The target is a DUF1367 family protein.

Target sequence: MAKYQMMKLPGGVLAPLNDDEAERLKSFQNHEQYEIEIKRQRNPAFHRKVFAFFNFCFECWSTDKTEWQYFDERTQFEKFRKDLTIMAGFFNKIYNIRGELRLEAKSLKYSEMEQDEFEACYNALINAAIKHIFNNTRDENTINQLYSFF

Starting nanobody, with both chains numbered sequentially: QVQLQESGGGLVQAGGSLRLSCAASGGTSSIKMMGWFRQAPGKEREFVAASGWRLGSTYYADSVRGRFTISRDNAKNTVYLEMNSLKPEDTAVYYCAADVYFYDSLDDPEYYDFWGQGTQVTVSS

Backbone model:
Amino acid sequence: MAKYQMMKLPGGVLAPLNDDEAERLKSFQNHEQYEIEIKRQRNPAFHRKVFAFFNFCFECWSTDKTEWQYFDERTQFEKFRKDLTIMAGFFNKIYNIRGELRLEAKSLKYSEMEQDEFEACYNALINAAIKHIFNNTRDENTINQLYSFF
Amino acid sequence: QVQLQESGGGLVQAGGSLRLSCAASGGTSSIKMMGWFRQAPGKEREFVAASGWRLGSTYYADSVRGRFTISRDNAKNTVYLEMNSLKPEDTAVYYCAADVYFYDSLDDPEYYDFWGQGTQVTVSS
């Protein structure tokens, strides 16, 4: 499905971000009804940094102590990064039909994150990794490596 | 440095089959994901299929599910796309892509760092 870059304006109006996007919209008919899906613009730079960090932590982590060792590598990675995200404090609470609490990792999409929010996010992720993956290491090389992703 | 080379494209009648190959060389031990994308004239590059490099989970765009099969031969550092029941709308340049990281999405071309030059597939009606 093609994506269009839009700007939200007062009064519930969506306008194309620039003239190139406006040109792409000419294929749609005026005064027609459309169903649309709105997503905040991604921040690819932050997204790539946080996933480089997750991949590094994953390579340093041993799966042999979990039942996940029987999943394919991508599935192991997905479970790992979601657990680390929860351990960093980024989760939603959900309850099953028996009323038992489950934690669900939040999405870490930071398309409109301020510098302060960005730093709070990666500090929380690094602290979780130090504690749970690197056994509360004080090794400067390891700590510097973790910060170097951000 | 990972390098990718596609082959196997060509002209085929609707309902026909083709097999594309993508040979990887240089730094292949670091590859996590391999994917196929395609681009028709005047359109954006779109996801076709992806596979984990070392383990066999496969992923397909809805438009090709059941008709295309991605597979790999790690001894030859090669990924294949078996295309069956081809339709005129499958006409495109097909690109092989590789990524050295896992991401939460596998269908976004922005997250693949290595690309082949492409091979043309033309499906006549």
């Amino acid at each position: 499905m093609a994506k269009y870059q839009m700007m939200k304006l007062p009064g519930g109006v969506l306008a194309p971000l620039n003239d190139d996007e406006a040109e792409r919209l000419k294929s749609f008919q005026n005064h027609e009804q459309y169903e649309i899906e709105i997503k905040r613009q991604r921040n690819p730079a932050f997204h790539r940094k946080v996933f480089a960090f997750f991949n590094f932590c994953f390579e340093c982590w041993s799966t042999d102590k979990t039942e996940w060792q029987y999943f394919d590598e991508r599935t192991q990675f997905e479970k790992f990064r979601k657990d680390l995200t929860i351990m960093a404090g980024f989760f939603n609470k959900i309850y099953n039909i028996r009323g038992e609490l489950r934690l669900e990792a939040k999405s870490l999409k930071y398309s409109e994150m301020e510098q302060d929010e960005f730093e709070a996010c990666y500090n929380a992720l690094i602290n979780a990794a130090i504690k749970h993956i690197f056994n509360n290491t004080r090794d400067e090389n390891t700590i510097n490596q973790l910060y170097s992703f951000f | 440095q990972v390098q990718l080379q596609e082959s196997g494209g060509g002209l085929v009648q609707a309902g026909g089959s083709l097999r594309l190959s993508c040979a990887a060389s240089g730094g292949t031990s670091s590859i996590k994901m391999m994917g196929w994308f395609r681009q028709a004239p005047g359109k954006e590059r779109e996801f076709v299929a992806a596979s984990g490099w070392r383990l066999g989970s496969t992923y397909y765009a809805d438009s090709v599910r059941g008709r295309f099969t991605i597979s790999r031969d790690n001894a030859k550092n090669t990924v294949y796309l078996e295309m069956n029941s081809l339709k005129p709308e499958d006409t495109a340049v097909y690109y092989c892509a590789a990524d050295v990281y896992f991401y939460d999405s596998l269908d976004d071309p922005e997250y693949y760092d290595f690309w082949g030059q492409g091979t043309q597939v033309t499906v006549s009606s």

None of these binders was made or tested; all structures and binding effects are predictions.

The first variant changed the binder's methionine 33 to alanine in CDR1, where the methionine lay against the target's Arg74. It underperformed in silico, and the starting nanobody remained the working design. Ala33 hardly reached the arginine, the binder's Lys32 lost its salt bridges to target Glu59 and Glu73, and its Ser57 lost a hydrogen bond to target Asp72. A longer side chain here may help hold these other contacts in place.

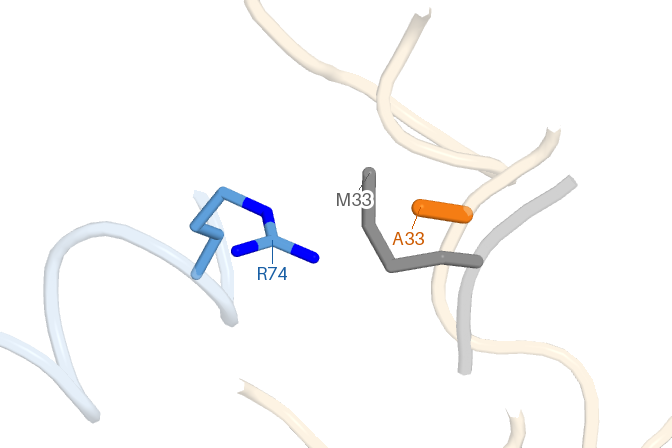
Methionine 33 to alanine beside target Arg74, with the old side chain in gray, the new one in orange and the target in blue. The close-ups each come from a single predicted structure, whose polar contacts are dashed; the text goes by what most predictions agree on, which may be fewer bonds.

Two CDR3 replacements came next: tyrosine 101 to valine and tyrosine 103 to glutamine. Tyr101 rested on the target's Ala52 and Asn55, while Tyr103 packed against target Arg48 and Phe51 and made a backbone hydrogen bond to Arg74. The modelled interface deteriorated sharply. Val101 reached only Asn55, and Gln103 kept only the backbone bond. Reduced coverage of the target helix was a likely cause, though neither replacement was tried alone.

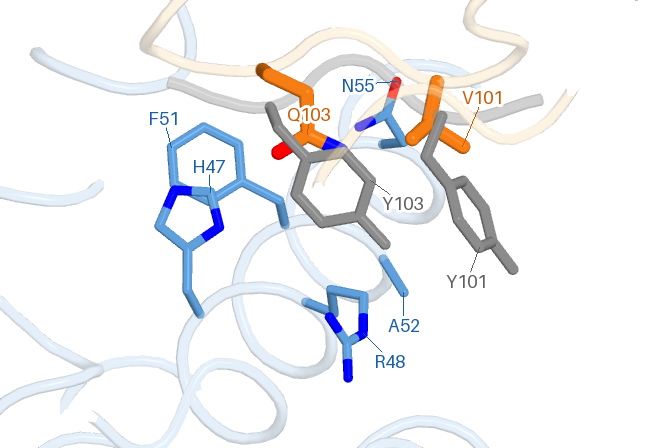
Tyrosine 101 to valine and tyrosine 103 to glutamine, with target Arg48, Phe51, Ala52 and Asn55.

Another variant combined methionine 33 to threonine, tyrosine 59 to proline in CDR2 and leucine 106 to threonine in CDR3. All three original residues touched the target's Arg74. This combination underperformed badly in silico. Thr33 hydrogen-bonded to the arginine and the binder's Asp104 gained a salt bridge to target Arg81, but Pro59 and Thr106 had no lasting contacts, and Ser57 lost its hydrogen bond. The packing around Arg74 probably mattered, and proline may also have strained the backbone.

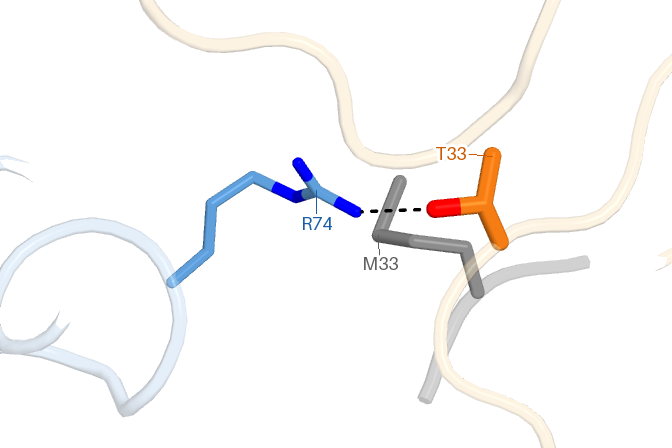
Methionine 33 to threonine beside target Arg74.

Lysine 32 to arginine in CDR1 was tried with phenylalanine 102 to valine and tyrosine 103 to phenylalanine in CDR3. Lys32 paired with target Glu59 and Glu73, and Tyr103 covered Arg48 and Phe51. Phe102 nestled among the target's Glu73, Arg74 and Phe77, with its backbone bonded to Asn55. The modelled interface deteriorated severely, and the binder could no longer be placed reliably. Valine may have been too small for the phenylalanine's space, but no dependable contacts were available to check that.

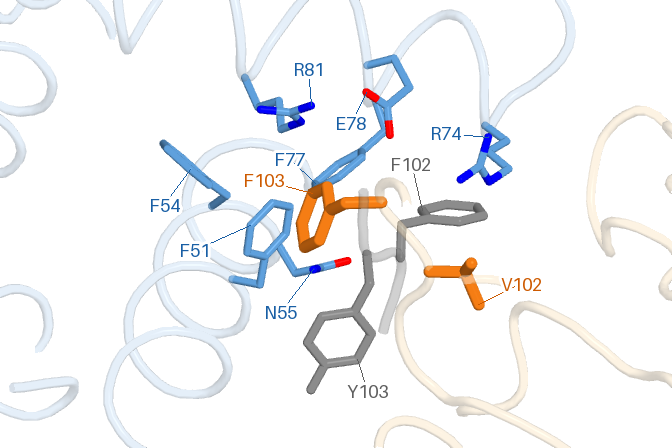
Phenylalanine 102 to valine and tyrosine 103 to phenylalanine, overlaid on the earlier pose near target Phe51, Asn55, Arg74 and Phe77.

The next variant changed phenylalanine 102 to isoleucine and tyrosine 111 to glycine. Phe102 sat against target Phe77 and its neighbours, while Tyr111, further along CDR3, lay on target Arg42, His47 and Arg48 and hydrogen-bonded to the first two. It underperformed by a wide margin in silico, with no trustworthy pose. Losing two rings plausibly cost packing, and glycine may have loosened the loop.

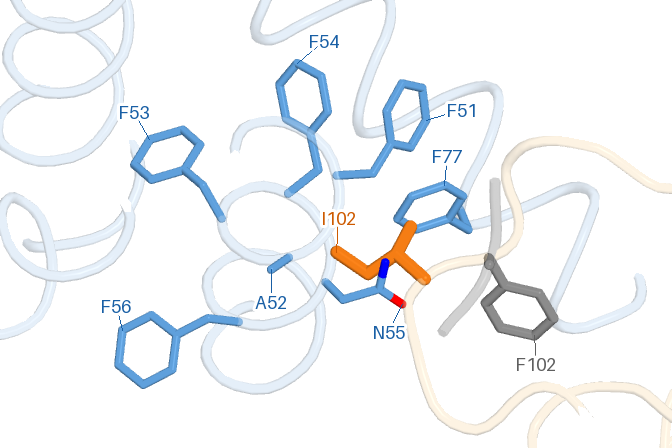
Phenylalanine 102 to isoleucine, overlaid on the earlier pose near target Phe51, Asn55 and Phe77.

Serine 57 to asparagine in CDR2 was paired with leucine 106 to threonine. The serine hydrogen-bonded to target Asp72, and the leucine leaned on target Arg74. The modelled interface was essentially unchanged, and the pair was not kept. Asn57 and Thr106 each reproduced the earlier contact, suggesting some tolerance at both positions.

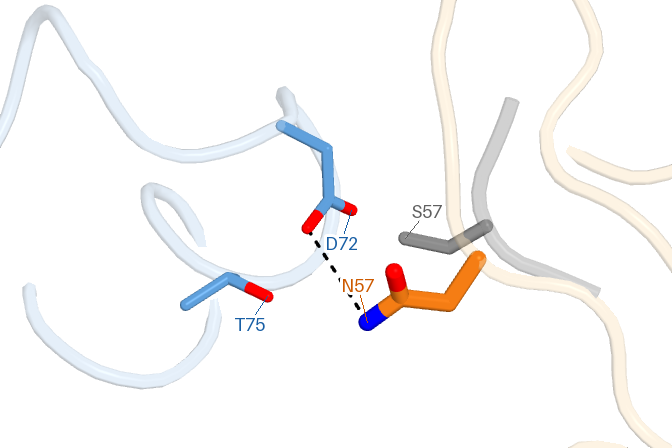
Serine 57 to asparagine near target Asp72 and Thr75.

Phenylalanine 102 to alanine came with serine 105 to proline, also in CDR3. Whereas Phe102 fitted among the target's Glu73, Arg74 and Phe77, Ser105 only grazed Arg74. In silico, the variant underperformed heavily, and its position on the target was uncertain. Alanine would leave the ring's space empty, although proline could also have bent the loop.

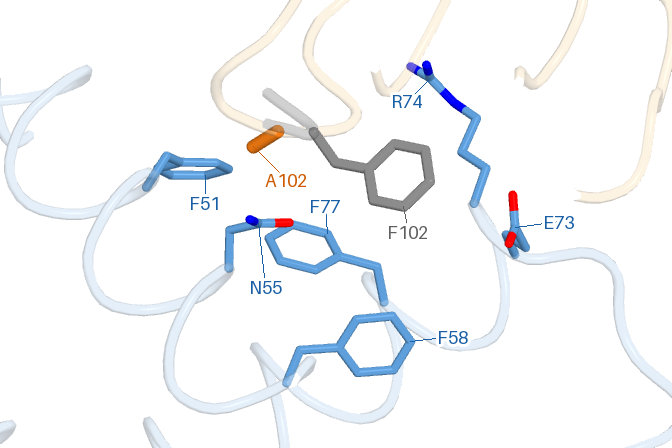
Phenylalanine 102 to alanine among target Asn55, Phe58, Glu73, Arg74 and Phe77.

Tyrosine 101 to tryptophan and phenylalanine 102 to tyrosine followed, altering the ring on target Ala52 and Asn55 and the ring beside target Phe77. The modelled interface deteriorated. Tyr102 kept the phenylalanine's contacts and added a hydrogen bond to target Glu73, but the binder's Lys32 lost its salt bridge to that glutamate, and Trp101 lost Ala52. The new bond may merely have displaced an existing interaction while the bulkier tryptophan fitted less well.

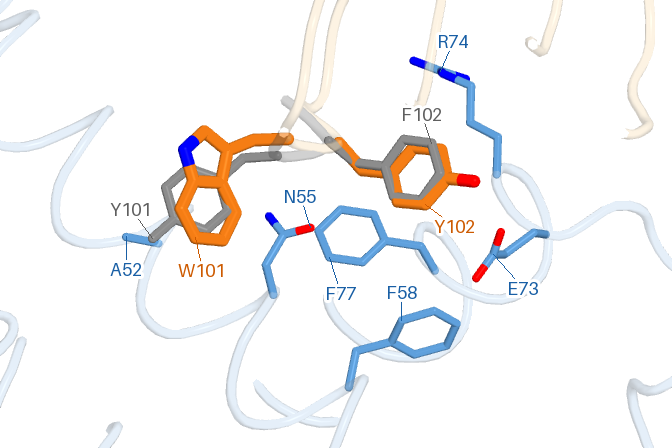
Tyrosine 101 to tryptophan and phenylalanine 102 to tyrosine, with target Ala52, Asn55, Glu73 and Phe77.

Three CDR3 replacements were then combined: tyrosine 101 to histidine, tyrosine 103 to tryptophan and aspartate 104 to arginine. The tyrosines covered the target helix between Arg48 and Asn55, and Asp104 hydrogen-bonded to target His47 and touched Phe51. The variant greatly underperformed in silico and yielded no reliable pose. One possible reason was the new positive charge facing an already arginine-rich surface.

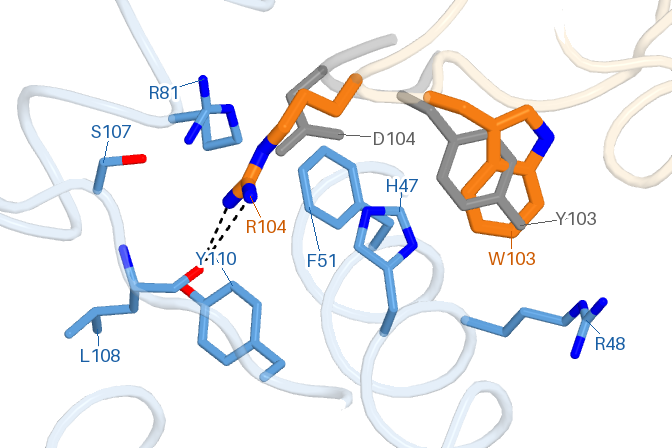
Aspartate 104 to arginine and tyrosine 103 to tryptophan near target His47, Arg48, Phe51 and Arg81.

Leucine 55 to proline in CDR2 was joined by tyrosine 103 to lysine and aspartate 113 to glycine in CDR3. Leu55 touched target Asp72 and Glu73, while Tyr103 packed against target Arg48 and Asp113 formed a salt bridge with it. The modelled interface deteriorated steeply, leaving the binder's placement unclear. Removing an acidic partner of Arg48 while adding a positive charge nearby may have contributed, as may the proline.

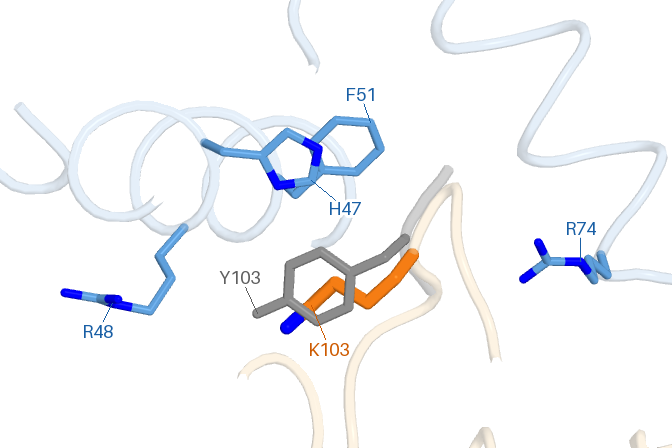
Tyrosine 103 to lysine near target His47, Arg48, Phe51 and Arg74.

Aspartate 104 to histidine was tried alone, at the position that met the target's His47 and Phe51. It underperformed drastically in silico, again without a dependable pose. This isolated Asp104 as a sensitive residue. Its small, negative side chain probably suited the basic surroundings better than a larger, mostly neutral ring.

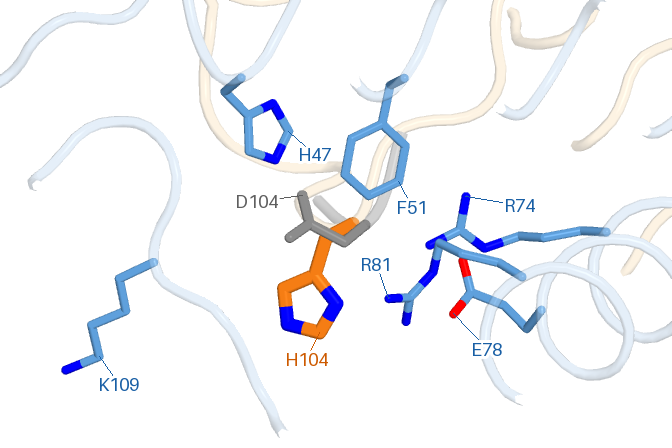
Aspartate 104 to histidine near target His47, Phe51, Arg74 and Arg81.

The next pair was leucine 55 to arginine and tyrosine 101 to leucine. Leu55 lay against the target's Asp72 and Glu73, and Tyr101 against Ala52 and Asn55. The modelled interface improved, and this became the working design. Arg55 hydrogen-bonded to the backbone of target Phe71, while Leu101 preserved both of the tyrosine's contacts. Arginine plausibly suited this acidic stretch, and position 101 apparently needed no ring, but the credit could not be divided.

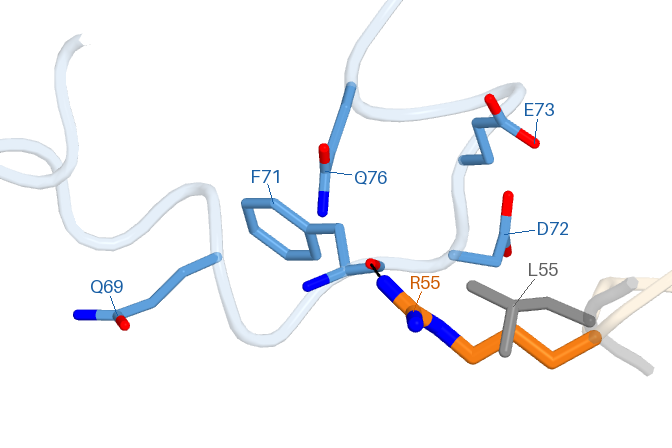
Leucine 55 to arginine near target Phe71, Asp72, Glu73 and Gln76.

On that background came tyrosine 103 to arginine and serine 105 to glycine. Tyr103 now packed against target His47, Arg48 and Phe51, and Ser105 still only brushed Arg74. The variant performed about equally in silico and was set aside. Arg103 retained Phe51 but sat near the like-charged Arg48; elsewhere, the binder's Leu101 gained contact with Arg48 and its Lys32 lost target Glu73. Gains and losses may have balanced, though the contacts did not fully explain this tolerance.

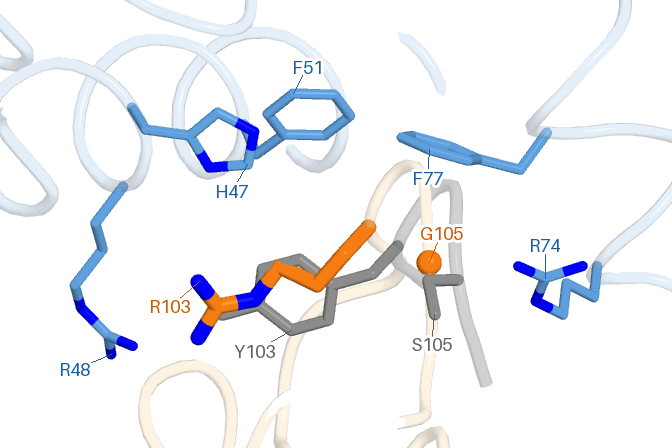
Tyrosine 103 to arginine and serine 105 to glycine, with target His47, Arg48, Phe51 and Arg74.

Methionine 33 to glutamate revisited the CDR1 residue lying on the target's Arg74. This single replacement outperformed the working design in silico and was carried forward. Glu33 kept the packing and added a salt bridge, although the binder's Tyr59 slipped off the arginine. Glutamate likely offered much of methionine's reach along with a complementary charge.

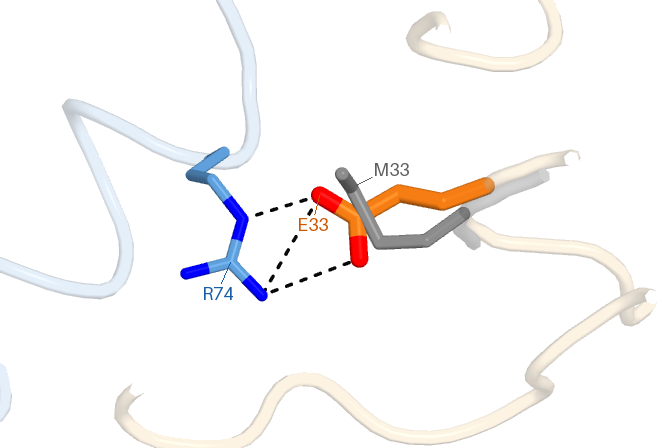
Methionine 33 to glutamate beside target Arg74.

Serine 57 to aspartate, leucine 101 to asparagine and leucine 106 to serine were made together. On the target, Ser57 bonded to Asp72, Leu101 covered Ala52 and Asn55, and Leu106 touched Arg74. The modelled interface deteriorated markedly. Ser106 gained a hydrogen bond to Arg74, but Asp57 sat against the similarly negative Asp72, Asn101 lost Ala52, and the binder's Tyr103 lost target His47. Charge repulsion and reduced hydrophobic packing were both possible causes.

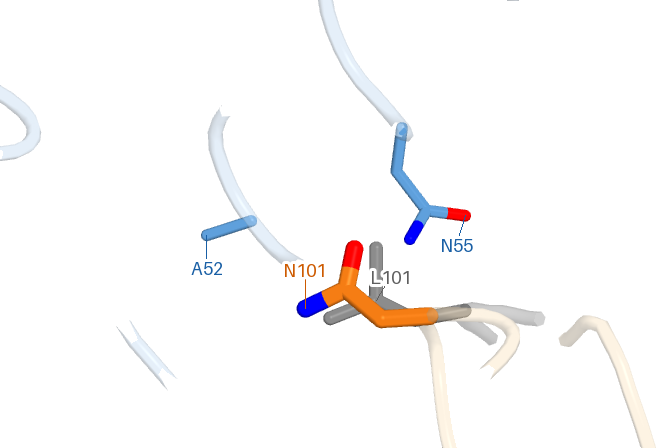
Leucine 101 to asparagine beside target Ala52 and Asn55.

Glutamate 33 to aspartate shortened the side chain that both packed against target Arg74 and paired with its charge. The variant underperformed in silico, so glutamate stayed. Asp33 held the salt bridge but lost the packing, and the binder's Tyr103 again lost target His47. Length therefore seemed to matter as well as charge.

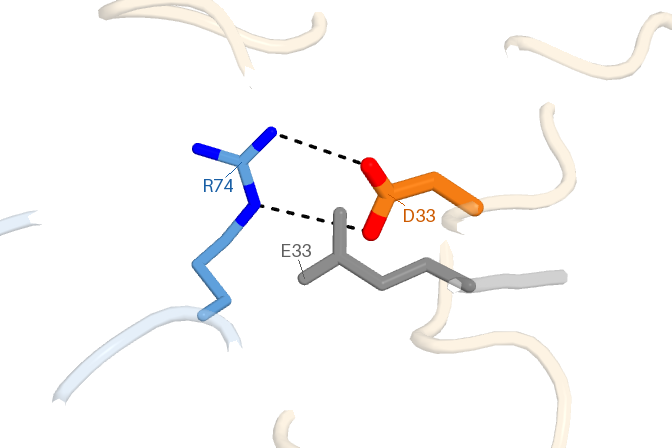
Glutamate 33 to aspartate beside target Arg74.

Serine 57 to aspartate and leucine 106 to serine were then combined with aspartate 99 to leucine in CDR3. Ser57 and Leu106 contacted target Asp72 and Arg74 respectively, while Asp99 had no persistent target partner. The modelled interface improved, and all three were kept. Asp57 touched Asp72 and hydrogen-bonded to the backbone of target Glu73 despite the nearby like charge, and Ser106 both touched and hydrogen-bonded to Arg74. The binder's Arg54 gained a salt bridge to target Glu59, and its Tyr59 settled on Asp72 and Arg74. In exchange, Lys32 lost Glu73, and Phe102 and the Tyr103 backbone lost Arg74.

The same replacements at 57 and 106 had fared poorly alongside Asn101, so the difference lay in keeping Leu101, adding Leu99, or both. Leu99 made no lasting target contact, and any benefit was presumably indirect, perhaps through the shape of the loop.

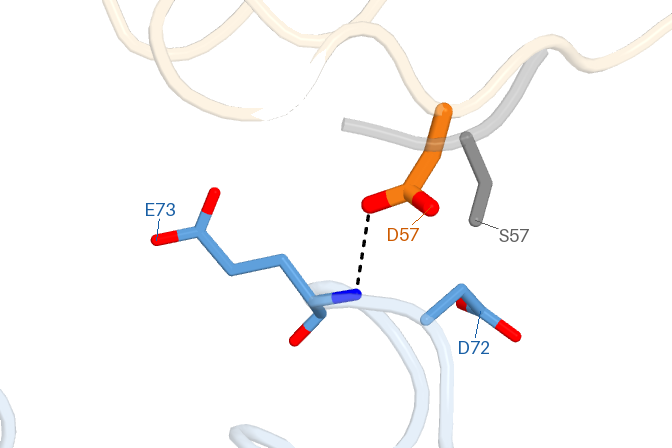
Serine 57 to aspartate near target Asp72 and Glu73, with the old binder overlaid on the new pose.

That variant was the best overall and far outperformed the starting nanobody in silico, with a confidently predicted interface. It carried Glu33, Arg55, Asp57, Leu99, Leu101 and Ser106.

Final sequence: QVQLQESGGGLVQAGGSLRLSCAASGGTSSIKEMGWFRQAPGKEREFVAASGWRRGDTYYADSVRGRFTISRDNAKNTVYLEMNSLKPEDTAVYYCAALVLFYDSSDDPEYYDFWGQGTQVTVSS

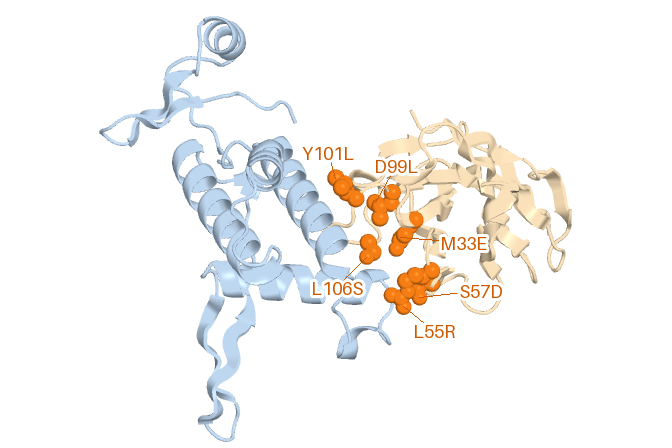
The final complex, with the target in pale blue, the binder in pale orange and side chains that differ from the start as orange spheres.

For this target, the predictions favor a CDR3 that packs closely against the helices. At binder position 101, that means a side chain such as leucine that covers both target Ala52 and Asn55. They favor keeping Phe102 against target Phe77, since every variant that replaced it underperformed, though always alongside other replacements. Position 103 appears to need enough bulk to reach target Phe51, and position 104 is best left as aspartate beside target His47.

Around this core, the predictions favor complementary charges and hydrogen bonds. The clearest case is the binder's Glu33, long enough to pack against target Arg74 while forming a salt bridge. With less direct support, they favor the binder's Lys32 and Arg54 facing target Glu59, its Arg55 reaching the backbone of target Phe71, and its Asp113 facing target Arg48. Binder positions 57 and 106 can accept small polar residues, depending on context. The changes to avoid are a short side chain at 33, a residue at 101 that leaves target Ala52 uncovered, loss of the ring at 102, and histidine or probably arginine at 104.